Point mutations in a minibinder against a TerB family protein

The target is a tellurite resistance TerB family protein from Betaproteobacteria, or possibly one domain of it.

Target sequence: MSFLDSLKQSVREVTQSLNSEMKKFRSKELLQAIVAGSTMIAYSDGQVSSAEKQKLMGYVRNSEQLSVFESDKVIEAFNQNLSRFEFDATIASGEALQKIAVFKGKPEAPLIVSVCLAIANADGNLASTEQQTLEQICRALDHDIKTFL

Starting binder, the first incumbent: SIEEKIEELEELKRMIRIYRRTTKKLEEMGGDPKFIKRLKRLIKKAEENLISAINTFPVSIRRRMLQ

Predicted structure:
């Protein structure tokens, strides 16, 4: 096992521990909040091609962070949110923030932020538009993104 | 490729930072002490493995990653 493989496994163990905790709070509303935030991040630069959509769906399907939810429900929720953003990104962003704000002041809030950050991180560098979107998500939850970075 | 490994390492380094900060927030909100202790232990193991992985890289790359 290479040192990089050992590192990947130890990071996976942290993810699995957080997922086990998230299972205590598992709900349709939590899935919708996480999916809404992740979709906002994907649309942060205002455009999604068919290739970017397919890449995002592949990412979501394989995401360890979302493994506590049933795969078909995760995929369905993402397709619904992507459809809303394709229709009108401004309206969809407002709808997404409302779904997220349900968890303001609740123990799920830092978990939602952590998952959204993990998904954004998987795209590589955090672009300025993605950071601005994450700031909106954090504000909806009464959290400061800087305390998570 | 070495570029792919560097990118992967940087992604994992950022993930560890996210998890450390998340653990601090959960602790501040009164999270279960046994769960918080387990998270801290797992994160420390990941940090040790990160240093070991960084040390497999050339000195110039290593120096920047250990900042």
């Amino acid at each position: 096992m290479s040192f990089l493989d050992s590192l990947k496994q130890s990071v996976r163990e942290v993810t699995q521990s957080l997922n086990s905790e998230m299972k205590k709070f598992r709900s349709k509303e939590l899935l919708q909040a996480i999916v809404a935030g992740s979709t906002m991040i994907a649309y942060s630069d205002g455009q999604v091609s068919s290739a970017e959509k397919q890449k995002l769906m592949g990412y979501v399907r394989n995401s360890e962070q979302l493994s506590v939810f049933e795969s078909d429900k995760v995929i369905e929720a993402f397709n619904q949110n992507l459809s809303r953003f394709e229709f009108d990104a401004t309206i969809a962003s407002g709808e997404a923030l409302q779904k997220i704000a349900v968890f303001k002041g609740k123990p799920e809030a830092p978990l939602i932020v952590s998952v959204c950050l993990a998904i954004a991180n998987a795209d590589g560098n955090l672009a300025s538009t993605e950071q601005q979107t994450l700031e909106q998500i954090c504000r909806a939850l009464d959290h400061d993104i800087k305390t998570f970075l | 490729s070495i570029e792919e490994k560097i990118e992967e390492l940087e992604e994992l380094k950022r993930m560890i930072r996210i998890y450390r900060r998340t653990t601090k927030k959960l602790e501040e909100m009164g999270g279960d002490p046994k769960f918080i202790k387990r998270l801290k232990r797992l994160i420390k193991k990941a940090e040790e493995n990160l240093i070991s992985a960084i040390n497999t890289f050339p000195v110039s790359i290593r120096r920047r990653m250990l900042q």

All structures and outcomes here come from computation rather than measurement.

The first candidate, N49Y + L50F, may render the binder far less potent than the incumbent, according to the prediction. In the binder's second helix, Asn49 hydrogen-bonds to target Ser6 and Ser10, while Leu50 rests against target Leu7. Two aromatic rings may be too bulky here, but the candidate cannot be placed reliably, so its contacts are unknown.

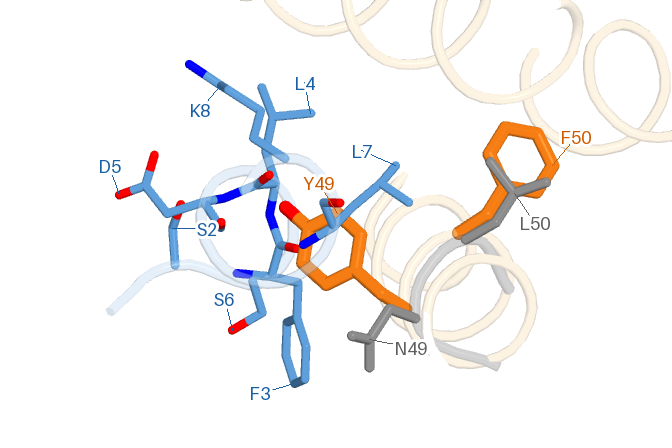
N49Y + L50F laid onto the incumbent's pose near target Ser6 and Leu7, with old side chains gray, new ones orange and target residues blue. Throughout, dashed lines are the polar contacts of just the one model drawn; the text counts only contacts that most of the models share.

Applied to the incumbent, R21L + T56Y is predicted to be roughly binding-neutral. Leu21, in the first helix, stays against target Thr147 and Phe148 but loses the arginine's contact and backbone hydrogen bond with target Leu149. In the second helix, Tyr56 meets target Phe3 as threonine did, with no evident reward for its size. The incumbent stays.

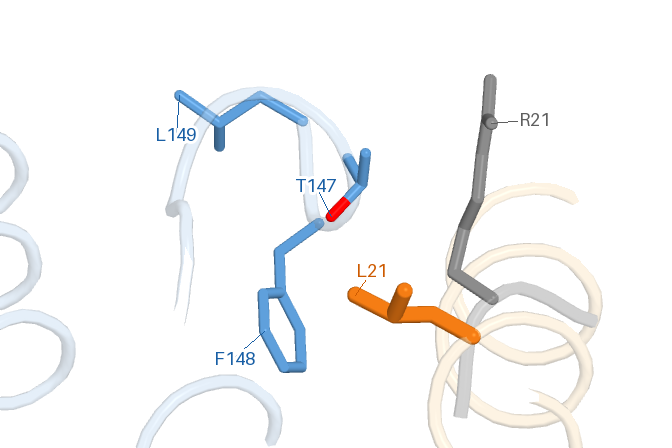
R21L with target Thr147, Phe148 and Leu149.

The computed verdict on R14A + Y19F is greatly reduced binding. In the first helix, Ala14 cannot make the arginine's hydrogen bonds to target Asn121 and the Gly124 backbone. Phe19 keeps the ring's contacts with target Val14, Thr15 and Leu18 and adds Val11, but without a hydroxyl it no longer bonds to Thr15 and Gln65. Either polar loss could be responsible.

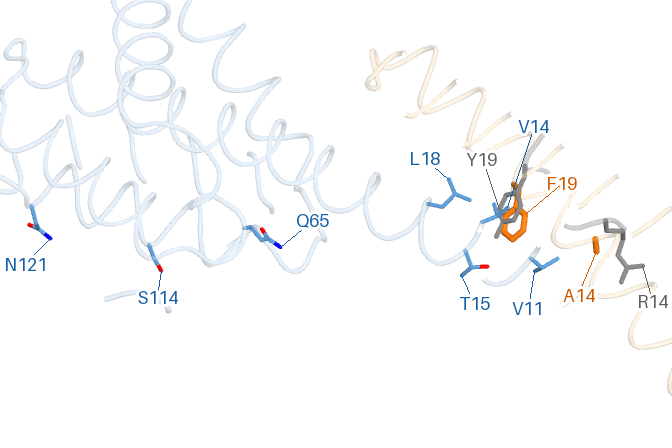
R14A + Y19F with target Val14, Thr15, Leu18, Gln65 and Asn121.

For K5A + E8Y, the predicted call is a large reduction in binding. Early in the first helix, the incumbent's Lys5 lies against target Leu4, and its Glu8 forms a salt bridge with target Lys8. Tyrosine cannot supply that negative charge, which may matter, although no dependable pose emerges to show what happens.

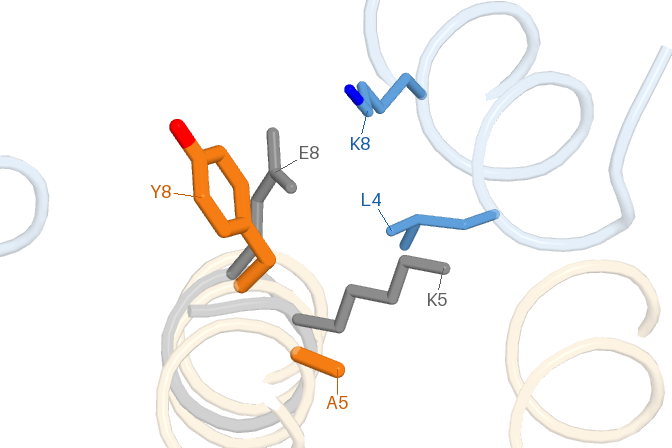
K5A + E8Y laid onto the incumbent's pose beside target Leu4 and Lys8.

The likely effect of L12D + T22F, as modelled, is weaker binding. Binder Leu12 contacts target Leu7, Lys8 and Val11, whereas Asp12 keeps only Val11. Further along the first helix, Phe22 gives up the threonine's hydrogen bond to target Ser114 and meets target Met22, Phe25 and Gln65 in a changed pose. A charge on a hydrophobic patch or a ring in a small polar site could each displace the binder.

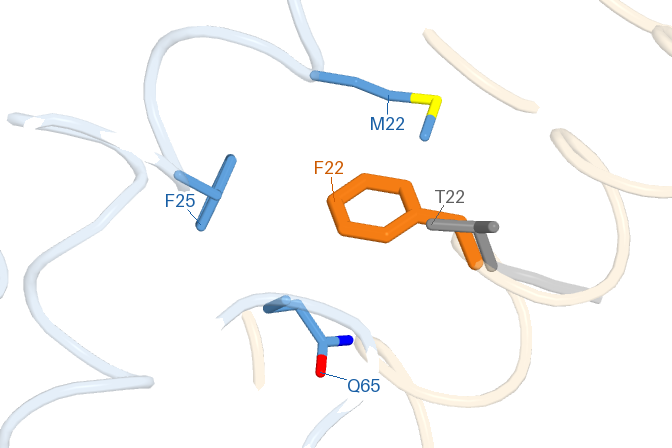
T22F with target Met22, Phe25 and Gln65, the old binder laid onto the new pose.

With R21K + M29Q, the binder is predicted to bind far more strongly than the incumbent. Lys21 retains the positive charge and the contacts with target Phe148 and Leu149, though not the arginine's Thr147 contact or Leu149 hydrogen bond. At the end of the first helix, Gln29 lies against target Pro110 as methionine did, and its amide adds a hydrogen bond to the target Pro107 backbone. That bond is a plausible contributor, but neither mutation is tested alone. This candidate becomes the incumbent.

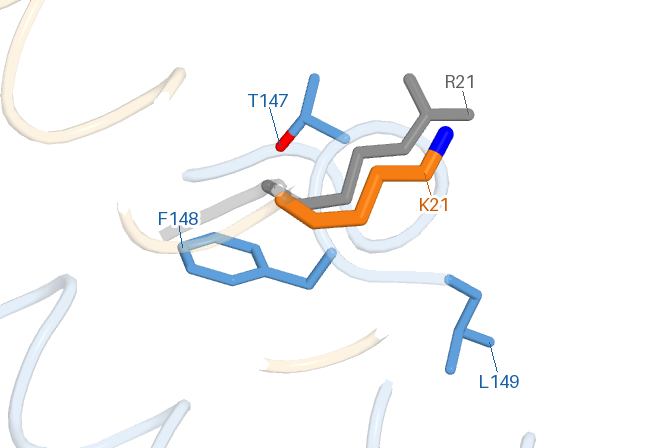
R21K with target Thr147, Phe148 and Leu149.

K5R + Q29Y may render the binder less potent than this incumbent, the model suggests. Binder Lys5 only grazes target Leu4, and Arg5 finds no lasting partner. Tyr29 contacts target Lys106, Pro110 and His143 and hydrogen-bonds to the histidine, but loses the bond to Pro107. The ring's wider reach may be a poor trade for that backbone bond, though the arginine could also contribute.

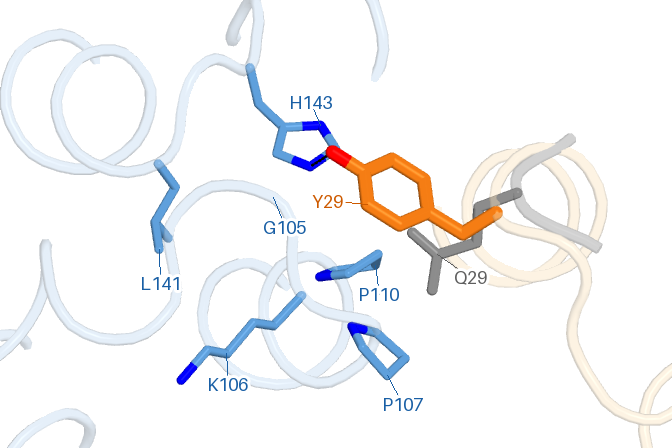
Q29Y with target Lys106, Pro107, Pro110 and His143.

Applied to the incumbent, E11S is predicted to favor binding. Glu11, in the first helix, engages target Asn121 only through a backbone hydrogen bond. Ser11 keeps it and adds a side-chain bond to the same residue, probably because its short hydroxyl sits close to the asparagine. Binder Lys21 also picks up target Thr147. The mutation is carried forward in the new incumbent.

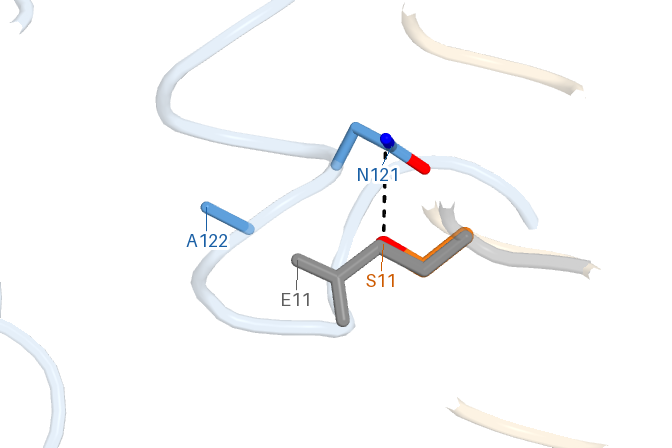
E11S with target Asn121 and Ala122.

The computed verdict on N49D + S52A is essentially unchanged binding. Asp49 preserves the contacts with target Ser6 and Leu7 and the hydrogen bond to Ser10, but lacks the amide donor for the Ser6 backbone. Ala52 touches target Phe3 as serine did. These similarly sized replacements seem tolerated in the second helix, but are not adopted.

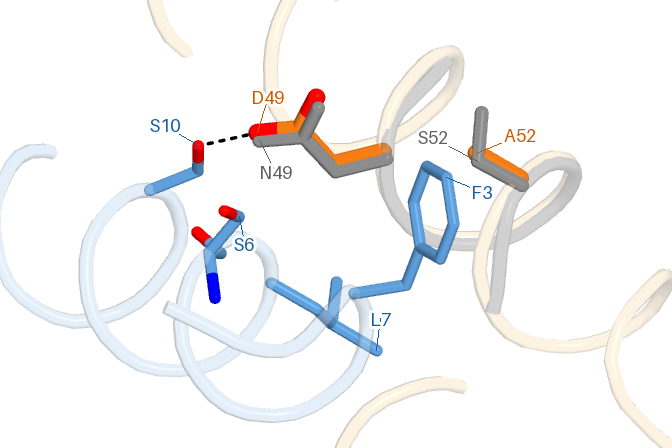
N49D + S52A with target Phe3, Ser6, Leu7 and Ser10.

For R14H, the predicted call is sharply reduced binding. Binder Arg14 hydrogen-bonds to target Asn121, which the shorter His14 hardly reaches. This single mutation suggests that the arginine's length and hydrogen-bonding tip matter, and that its removal could account for much of the R14A + Y19F result.

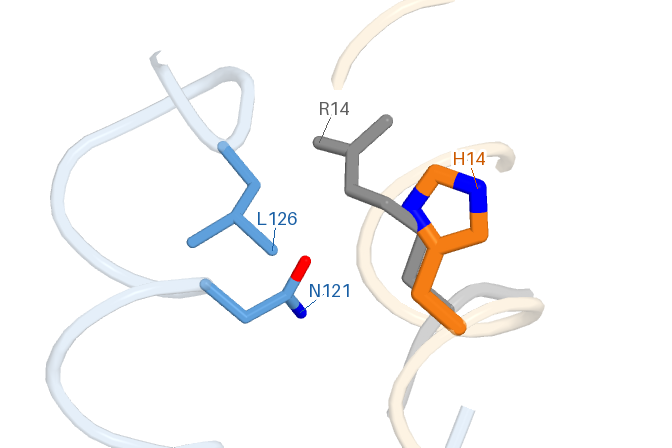
R14H with target Asn121 and Leu126.

The likely effect of I18A is much weaker predicted binding. Ala18 still touches target Leu117 from the middle of the first helix, but its neighbors loosen: binder Tyr19 loses its bond to target Gln65, Lys21 its contact with target Phe148, and Thr22 its packing against target Ser114. The isoleucine's hydrophobic bulk probably helps seat this stretch of helix.

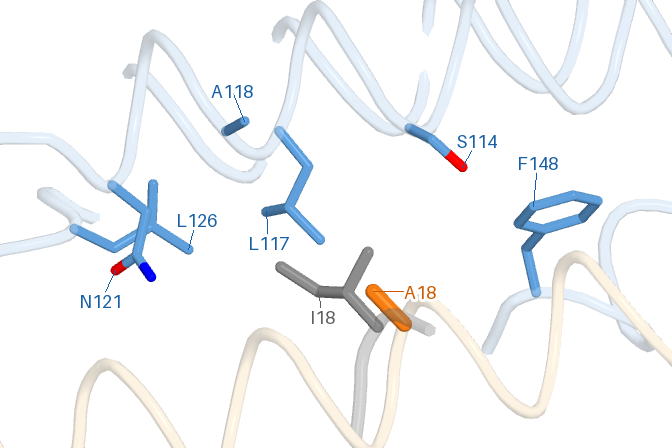
I18A with target Ser114, Leu117 and Phe148.

With R17E + Y19A, the binder is predicted to bind far more weakly than the incumbent. Glu17 loses the arginine's hydrogen bond to the backbone of Leu149, the last residue of the target sequence. Ala19 merely brushes target Val14 and Leu18 and cannot bond to Thr15 or Gln65. Removing the tyrosine strips away both packing and polar contacts, making it the likelier cause, although the charge reversal may add to the loss.

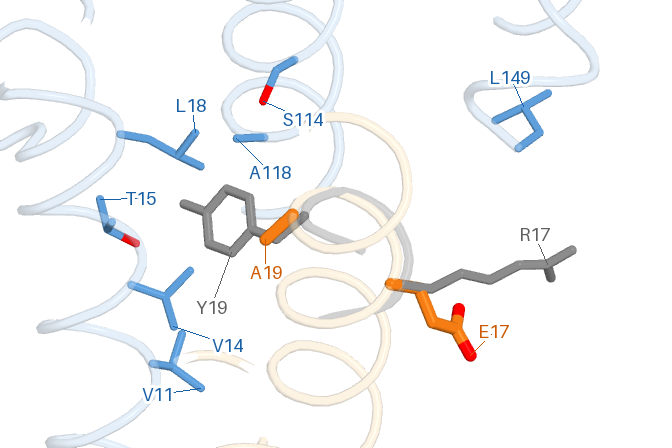
R17E + Y19A with target Val14, Thr15, Leu18 and Leu149.

R17L may leave the binder about as potent as the incumbent, by prediction. Leu17 also loses the bond to target Leu149 and makes no stable contact in its place. That bond thus appears dispensable, which points further toward Tyr19 in the previous candidate without clearing the glutamate. The incumbent keeps Arg17.

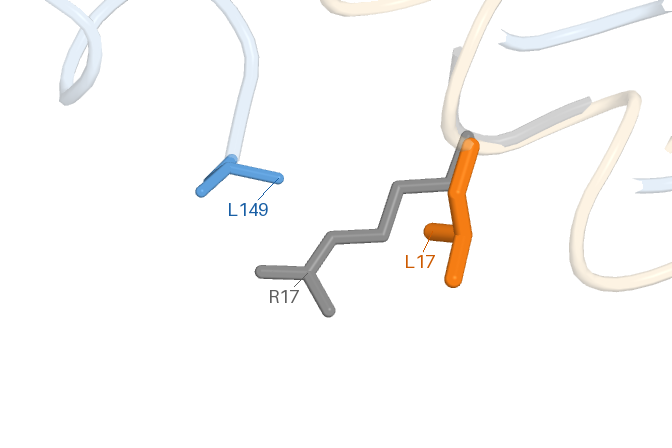
R17L with target Leu149.

Applied to the incumbent, I18V + L39E is computed to be about binding-neutral. Val18 stays against target Leu117, and its branched side chain apparently fills enough space where alanine does not. In the second helix, Glu39 exchanges the leucine's contact with target Leu18 for a hydrogen bond to target Ser17, which may compensate. Neither mutation is retained.

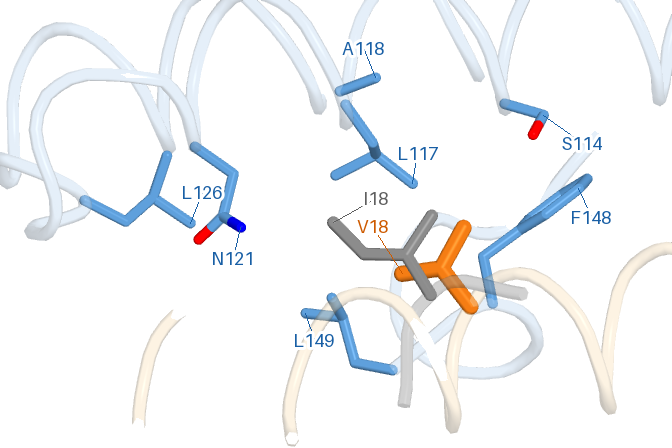
I18V with target Leu117, Ala118 and Phe148.

The computed verdict on R14K + I18V is greatly reduced binding. Val18 contacts target Ser114 and Leu117, while Lys14 bonds to target Asn125 instead of Asn121. Since valine is tolerated in the previous pairing, lysine is the likelier cause. Positive charge alone seems insufficient at binder position 14, where every replacement tried loses the Asn121 bond.

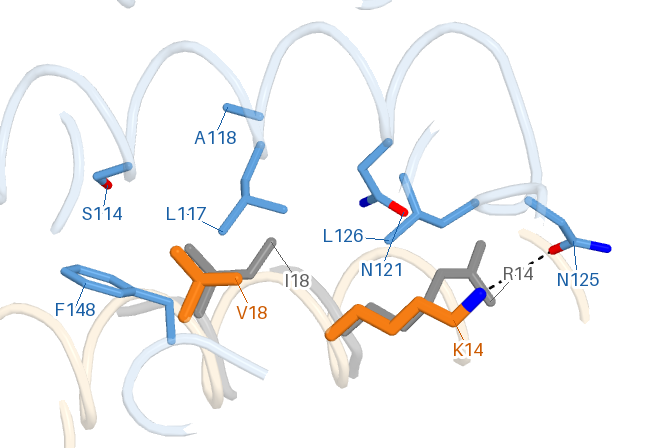
R14K + I18V with target Ser114, Leu117, Asn121 and Asn125.

For A46L, the predicted call is reduced binding. Ala46, in the second helix, sits against target Ser10, and Leu46 extends to target Val11 as well. Binder Met15 and Ile16 then lose Val11, and Tyr19 loses its bond to target Gln65. The larger side chain seems to crowd the first helix away from its partners.

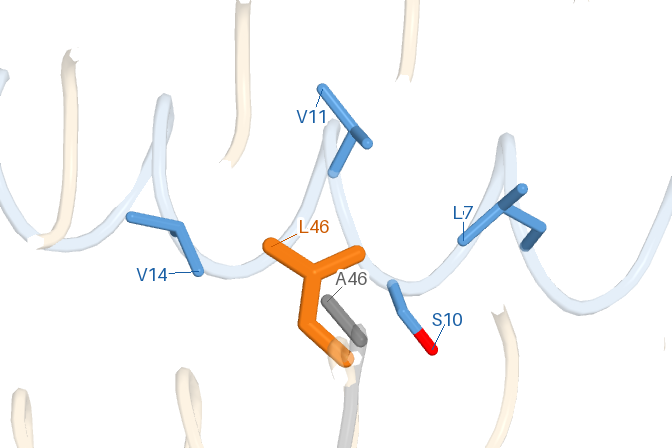
A46L with target Leu7, Ser10, Val11 and Val14.

The likely effect of S52V is that predicted binding gets neither stronger nor weaker. Val52 meets target Phe3, as serine and alanine do at this second-helix position, and the added hydrophobic surface brings no evident benefit. The incumbent stands.

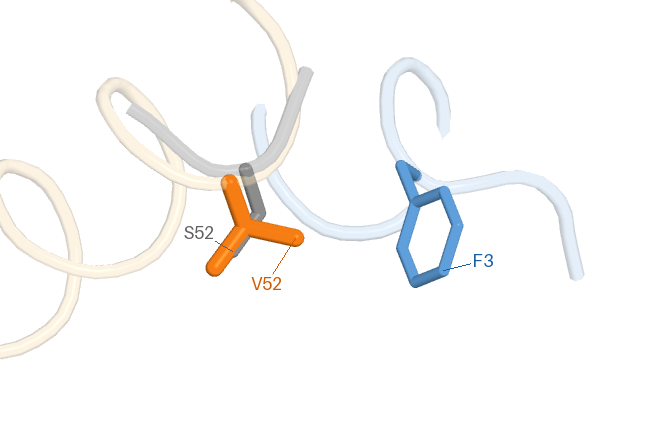
S52V with target Phe3.

The best design overall carries E11S + R21K + M29Q. It has a confidently modelled interface and is predicted to bind far better than the starting binder.

Final sequence: SIEEKIEELESLKRMIRIYRKTTKKLEEQGGDPKFIKRLKRLIKKAEENLISAINTFPVSIRRRMLQ

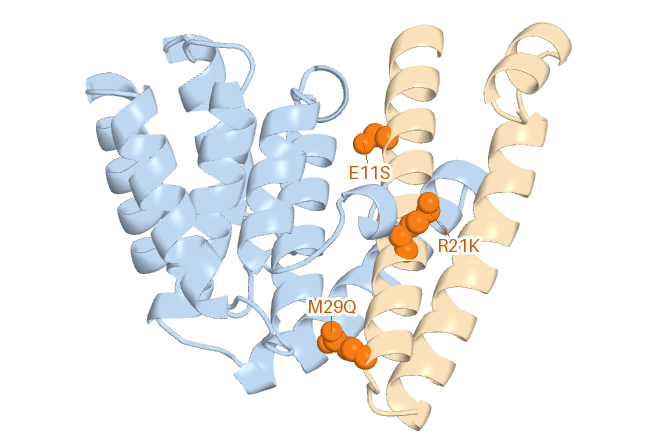
The final complex, with the target pale blue, the binder pale orange and the side chains that differ from the start as orange spheres.

Against this target, the predictions favor a first helix that combines hydrophobic packing with well-placed hydrogen bonds. Target Asn121 is best met by a small hydroxyl at binder position 11 and arginine at 14. Binder position 18 needs a branched hydrophobic side chain against target Leu117. Tyrosine at 19 suits the mixed surface of target Val14, Thr15, Leu18 and Gln65, though it is never changed alone. Lys21 and Gln29 are favored as a pair, facing target Phe148 and the Pro107 loop. On evidence from double mutations only, binder Glu8, Leu12 and Thr22 are also worth keeping.

In the second helix, the predictions favor alanine at binder position 46 and modest bulk at 49 and 50, along the target's N-terminal helix. Positions 17, 39, 52 and 56 accept some substitutions without gain. The changes to avoid are replacing Arg14, shrinking Ile18 to alanine, enlarging Ala46 to leucine and, less certainly, stripping Tyr19 or introducing aromatic rings at positions 8, 22, 29, 49 and 50.